# Tuning a nanobody against a mycobacterial aminotransferase

The target is an aminotransferase class-III family protein from Mycobacterium, possibly a single domain of it.

Target sequence: MIEADGLIARAAEYGRYLRARLDELAAEFPGLVLDVRGRGLMCAFSLPTTTDRDELIRRLWQRRVIVLPSGSDSVRFRPALTVSRAEIDEAAEAVRHAVEDLA

Starting nanobody, numbered sequentially: QVQLVESGGGLVQAGGSLRLSCAASGSTSSIDFMGWYRQAPGKERELVAAILTRSNFRYYADSVKGRFTISRDNAKNTVYLQMNSLKPEDTAVYYCAADLSSDDYDYWGQGTQVTVSS

All structures and outcomes here are computed predictions, and real binding may differ.

## 1. D32H/Y59H

The nanobody's Asp32, in CDR1, rests against target Pro69, while its Tyr59, in CDR2, lies on target Trp61 and Ile66. With both modeled as histidine, the complex is destabilized. No reliable pose emerges, and the starting sequence remains the working design.

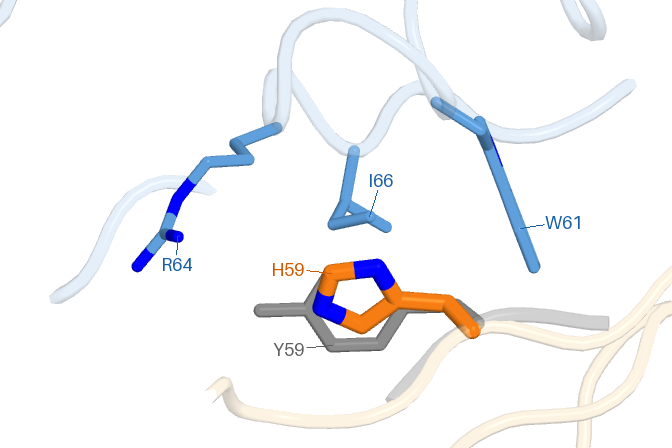
Y59H beside target Trp61, Arg64 and Ile66, with the old side chain gray, the new one orange and target residues blue. These views use one predicted model apiece and draw its polar contacts as dashes; the text follows the consensus of the predictions, so the two can differ.

## 2. F33R/F57V

Binder Phe33 (CDR1) contacts target Trp61 and Leu68, and binder Phe57 (CDR2) meets target Arg58, Trp61 and Gln62. This mutant shows a predicted loss in affinity. Its placement is uncertain, but arginine plausibly suits the hydrophobic surface under position 33 poorly.

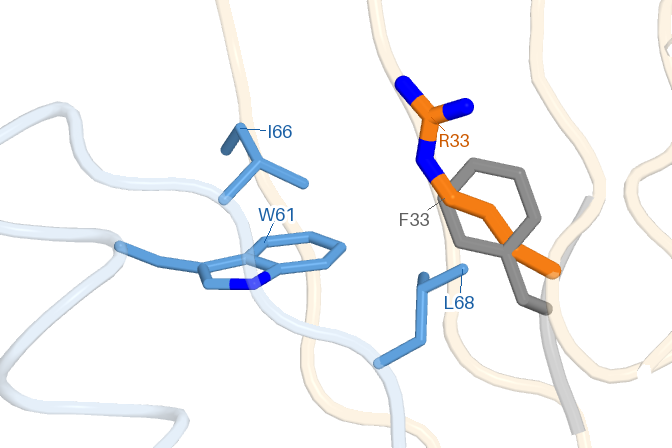
F33R with target Trp61, Ile66 and Leu68.

## 3. Y59F/D103W

Binder Tyr59 loses its hydroxyl, and Asp103, a CDR3 residue grazing target Arg76, becomes tryptophan. Predicted affinity moves downward. Without a dependable pose, the missing hydroxyl cannot be separated from the added bulk and lost charge.

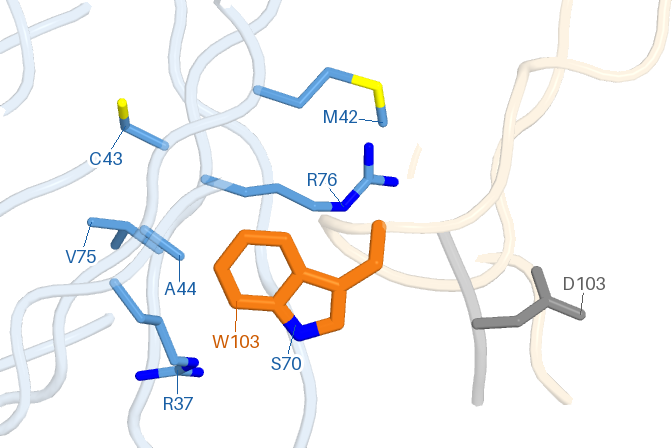
D103W laid onto the earlier pose, near target Arg37, Met42, Ser70 and Arg76.

## 4. L52W/Y59Q/L100D

Alongside binder Tyr59, this mutant changes Leu52 (CDR2), which touches target Trp61 and Pro69, and Leu100 (CDR3), which brushes target Arg76. Set against the working design, it is a weaker predicted binder. The pose is unresolved, though tryptophan may crowd the space that leucine fills.

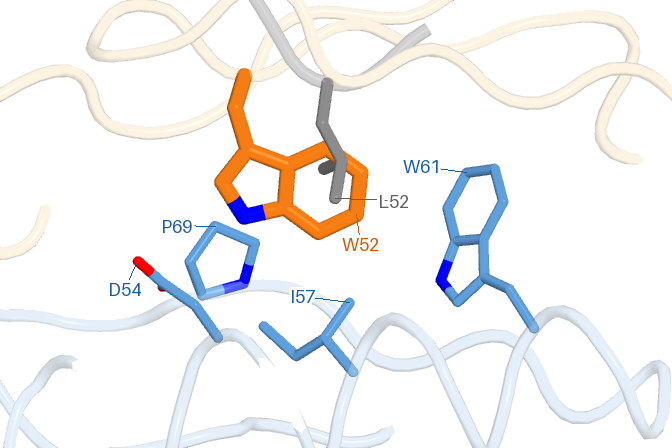
L52W among target Asp54, Ile57, Trp61 and Pro69.

## 5. D32M/L52S/R58V

Binder Asp32 and Leu52 both border target Pro69, and binder Arg58 (CDR2) only skims target Trp61. Modeling these substitutions destabilizes the complex, again leaving no trustworthy pose. Serine may be too small and polar to replace the packing of Leu52.

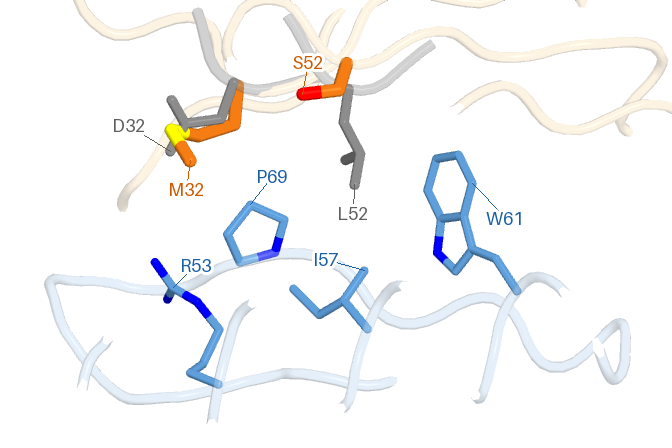
L52S and D32M laid onto the earlier pose, with target Arg53, Ile57, Trp61 and Pro69.

## 6. D99I/Y105A

In CDR3, Asp99 lies against target Leu68 and forms a salt bridge with target Arg76, while Tyr105 makes no lasting contact. The mutant brings a large predicted gain in affinity and becomes the working design.

Ile99 packs against target Leu68 and Pro69, and Ala105 stays clear of the target. Binder Phe33 now reaches Pro69 too, and binder Asp32 and Asp106 gain salt bridges to target Arg53 and Arg76, respectively. Burying a carboxylate against leucine is costly, so isoleucine probably fits better while another acid serves Arg76. Neither substitution is tested alone, however.

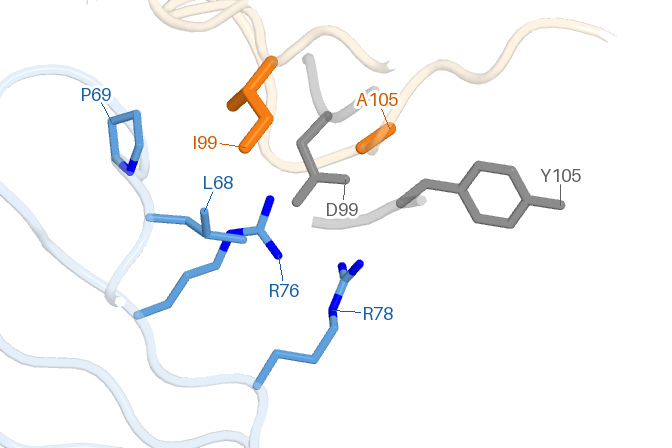
D99I and Y105A with target Leu68, Pro69, Arg76 and Arg78.

## 7. D32W/D104R

Binder Asp32 now pairs with target Arg53. Asp104, in CDR3, hydrogen-bonds with target Ser70, Gly71 and Arg76. Under these substitutions, predicted affinity falls sharply. No convincing pose forms, perhaps because two acids are lost and a positive charge is added near target arginines.

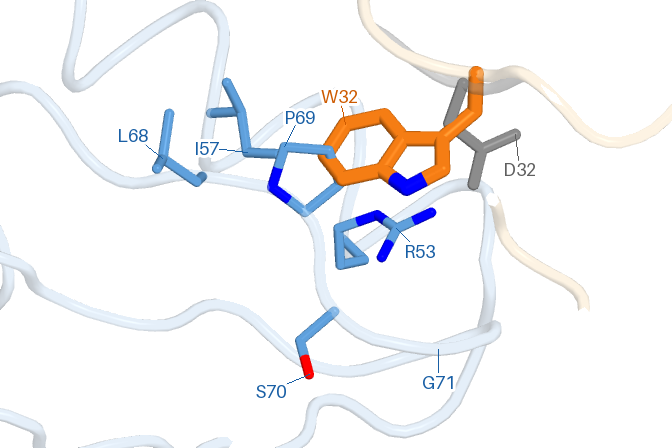
D32W laid onto the earlier pose, near target Arg53, Ile57, Pro69 and Gly71.

## 8. Y59N/D104Q

Neutral amides replace binder Tyr59, on target Trp61 and Ile66, and binder Asp104, with its hydrogen-bond network. The mutant is predicted to bind more weakly than the working design.

Asn59 loses Ile66, and Gln104 keeps only the bond to target Ser70. Either loss could explain the decline. Framework Glu44 also trades its hydrogen bond to target Thr82 for contact with Leu81.

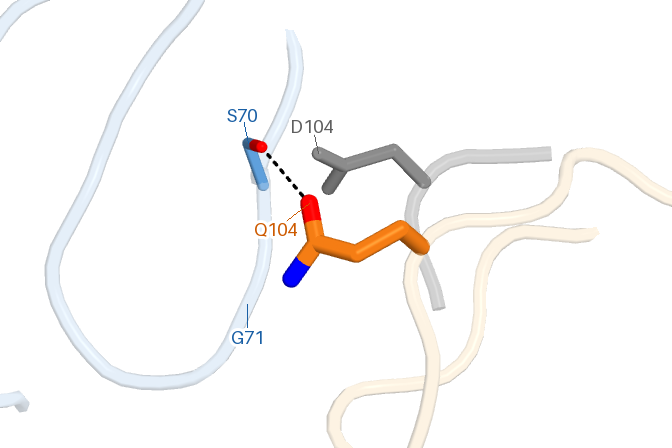
D104Q with target Ser70 and Gly71.

## 9. Y59R/D106T

Binder Tyr59 changes together with Asp106, the CDR3 acid bridging target Arg76 and Arg78. The modeled complex is strongly destabilized.

Arg59 retains the contacts with Trp61 and Ile66 but sits near target Arg64, a likely source of repulsion. Thr106 offers just a hydrogen bond to Arg76 in place of the salt bridges, and binder Glu44 lets go of target Thr82.

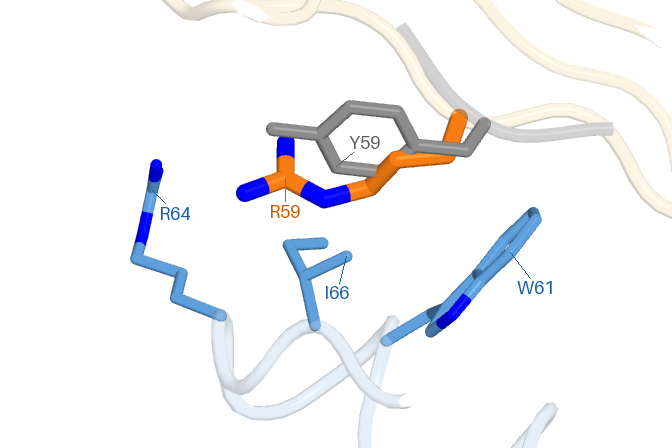
Y59R with target Trp61, Arg64 and Ile66.

## 10. I99M/S101T

In CDR3, Ile99 covers target Leu68 and Pro69, and Ser101 lightly touches target Gly71. This mutant suffers a large loss in predicted affinity and has no settled pose. Flexible methionine may fill the site less well than branched isoleucine, though threonine could also contribute.

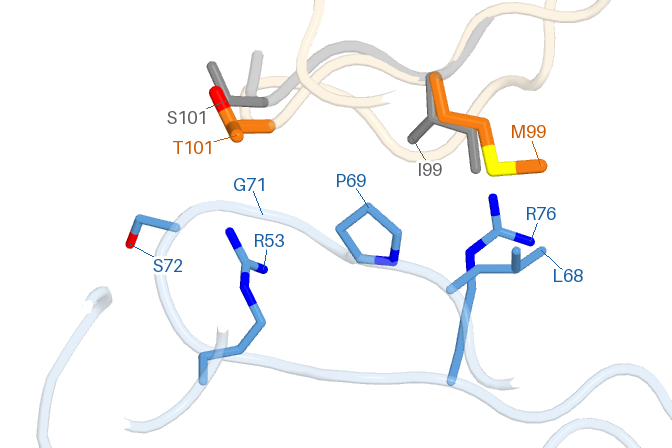
I99M and S101T laid onto the earlier pose, near target Leu68, Pro69, Gly71 and Arg76.

## 11. F57V/R58T

Binder Phe57 lies across target Arg58, Trp61 and Gln62, while the binder's own Arg58 has no stable contact. Predicted affinity moves upward, and this mutant becomes the working design.

Val57 keeps target Arg58 and Trp61, Thr58 grazes Trp61, and the bond from binder Glu44 to target Thr82 disappears. These contacts do not explain the gain, although shedding positive charge may help against an arginine-rich surface. F57V also appeared in mutant 2, which suggests that F33R was the liability there.

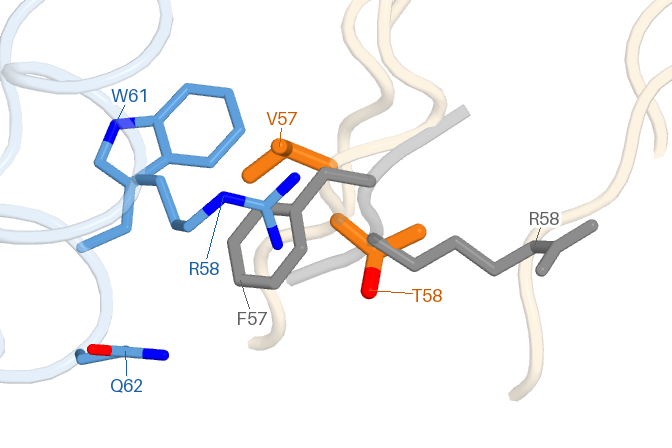
F57V and R58T with target Arg58, Trp61 and Gln62.

## 12. L52I/Y59V

Binder Leu52 now nestles among target Asp54, Ile57, Trp61 and Pro69, while Tyr59 still spans Trp61 and Ile66. Compared with the working design, the mutant is a much weaker predicted binder.

Ile52 loses Asp54 and Pro69, and Val59 loses Ile66. Both are hydrophobic, so shape and reach appear to matter as well.

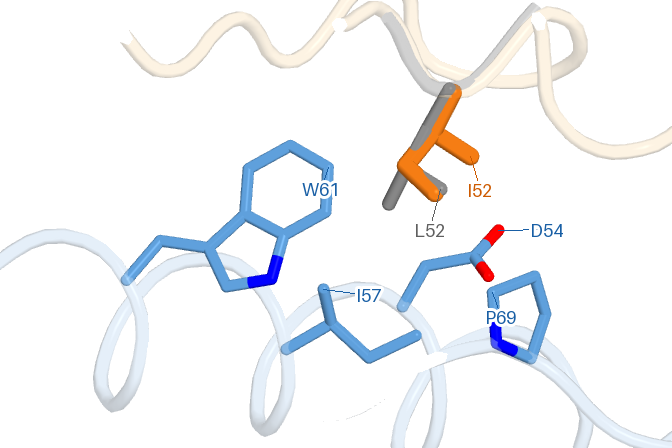
L52I among target Asp54, Ile57, Trp61 and Pro69.

## 13. S55D/D106S

Binder Ser55, in CDR2, sits at the edge of target Asp54 and Arg58, and binder Asp106 pairs with target Arg76 and Arg78. In the model, these substitutions greatly destabilize the complex. The pose is uncertain, but Ser106 cannot form salt bridges, and Asp55 may repel target Asp54.

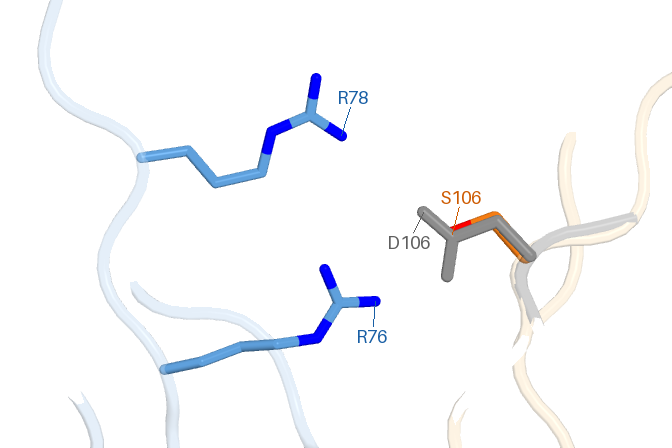
D106S laid onto the earlier pose, with target Arg76 and Arg78.

## 14. D32Y/Y59M

This mutant replaces binder Asp32, the partner of target Arg53, and Tyr59, on target Trp61 and Ile66. The predicted loss in affinity is large.

Tyr32 only brushes target Arg53 and Gly71. Met59 keeps the tyrosine's partners, but binder Val57 slips off Trp61. Bulk at 32 or the absence of a flat ring at 59 may be responsible.

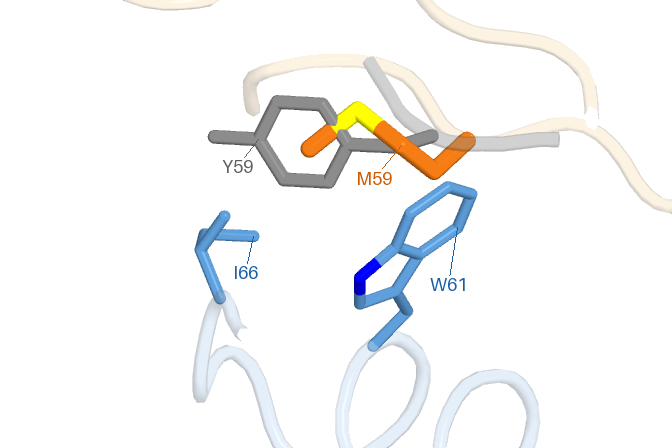
Y59M with target Trp61 and Ile66.

## 15. D32G/M34V/D106E

Binder Asp32 pairs with target Arg53, Met34 in CDR1 has no persistent target contact, and Asp106 bridges target Arg76 and Arg78. With these substitutions, predicted affinity rises, and all three enter the working design.

Glu106 preserves its predecessor's salt bridges. Gly32 and Val34 make no regular contact, and binder Ile99 loses target Pro69. The longer acid or a relaxed CDR1 might help, but the contacts leave this open. The Arg53 bridge seems dispensable, so earlier losses involving position 32 may reflect bulk or the accompanying substitutions.

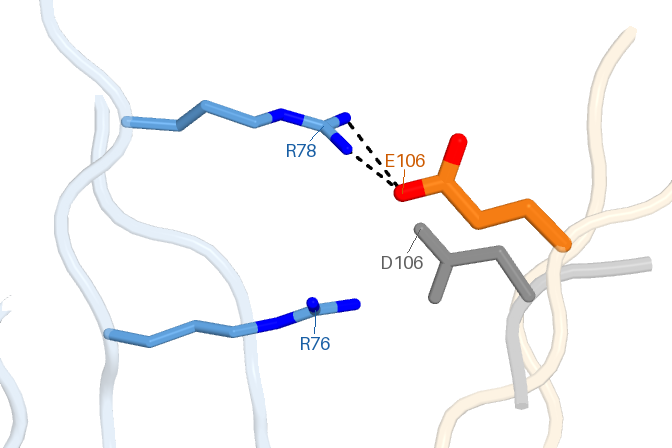
D106E with target Arg76 and Arg78.

## 16. Y59K/S101R

Basic residues replace binder Tyr59, on target Trp61 and Ile66, and Ser101, at the fringe of target Gly71. The mutant is expected to bind far more weakly than the working design.

Lys59 keeps both partners, Arg101 skims target Gly71 and Ser72, and framework Asp62 stops packing against target Arg64. Extra positive charge is probably unwelcome near the target's arginines.

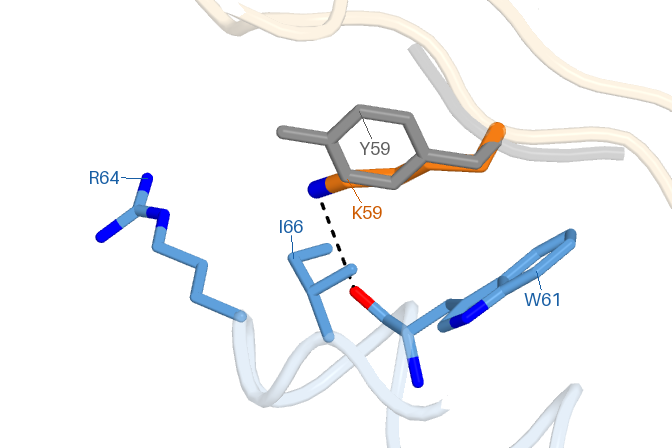
Y59K with target Trp61, Arg64 and Ile66.

## 17. F33I/Y59W

Binder Phe33 covers target Trp61, Leu68 and Pro69, and Tyr59 meets Trp61 as well. Modeling this pair leaves the complex severely destabilized, with no credible pose. Isoleucine may cover too little at 33, or tryptophan may be too large at 59.

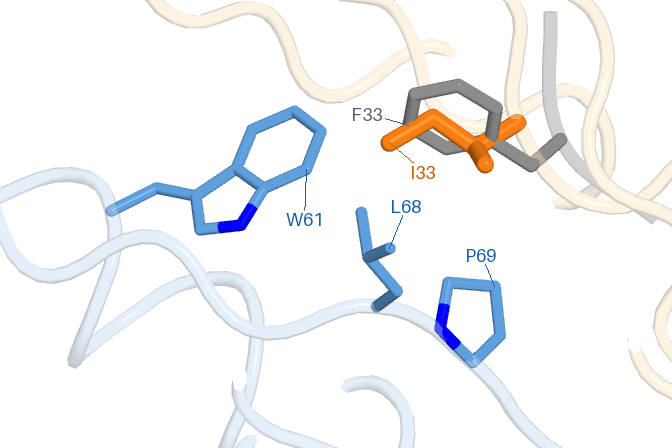
F33I with target Trp61, Leu68 and Pro69.

## 18. R54A/V57L/S101T

Binder Arg54, in CDR2, touches target Thr50, hydrogen-bonds to Thr51 and forms a salt bridge with Asp54. Binder Val57 rests on target Arg58 and Trp61, and Ser101 borders target Gly71. The mutant shows a predicted drop in affinity and is set aside.

Leu57 adds target Ile57, Thr101 gains target Pro69 and a backbone bond to Gly71, and further contacts appear elsewhere. However, Ala54 loses all the arginine's partners, and binder Phe33 and Leu52 give up some packing. These losses apparently outweigh the additions.

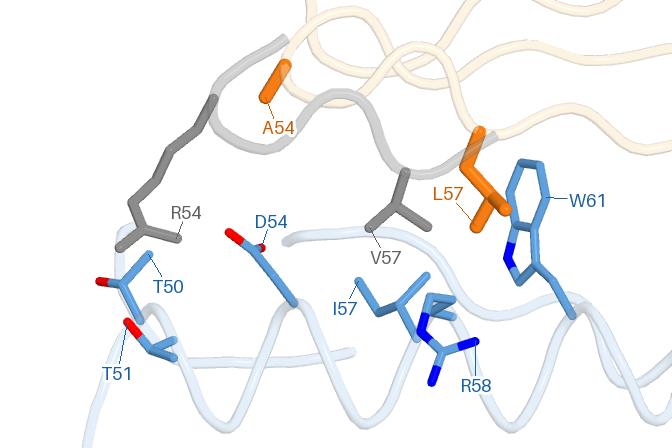
V57L and R54A with target Thr50, Thr51, Asp54, Ile57, Arg58 and Trp61.

## What the predictions favor

The best design is mutant 15, carrying D32G/M34V/F57V/R58T/D99I/Y105A/D106E. It has a confidently modeled interface and is predicted to bind far better than the starting nanobody.

Final sequence: QVQLVESGGGLVQAGGSLRLSCAASGSTSSIGFVGWYRQAPGKERELVAAILTRSNVTYYADSVKGRFTISRDNAKNTVYLQMNSLKPEDTAVYYCAAILSSDDAEYWGQGTQVTVSS

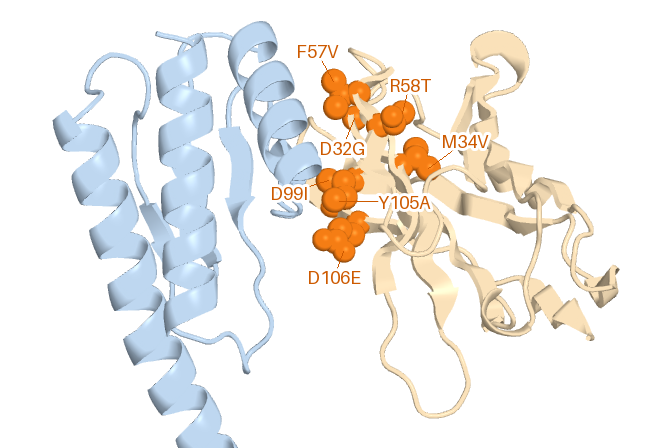
The final complex, with the target pale blue, the binder pale orange and side chains that differ from the start as orange spheres.

Because substitutions always came in groups, preferences at single positions are inferences. The predictions favor well-fitted hydrophobic cover over target Trp61, Ile66, Leu68 and Pro69, supplied by binder Phe33, Ala50, Leu52, Val57, Tyr59 and Ile99. Valine suffices at 57, whereas every mutant that replaces Phe33, Leu52, Tyr59 or Ile99 fares worse.

Around this core, they favor complementary polar groups. Binder Asp62 pairs with target Arg64, Asp104 hydrogen-bonds to target Ser70 and Gly71, and an acid at 106 bridges target Arg76 and Arg78. Binder Arg54 and Ser55 engage target Asp54, making 54 a position where positive charge fits.

The changes to avoid are bulk at binder position 32, charge against the hydrophobic core, removal of the acids at 104 and 106, and new basic residues near the target's arginines.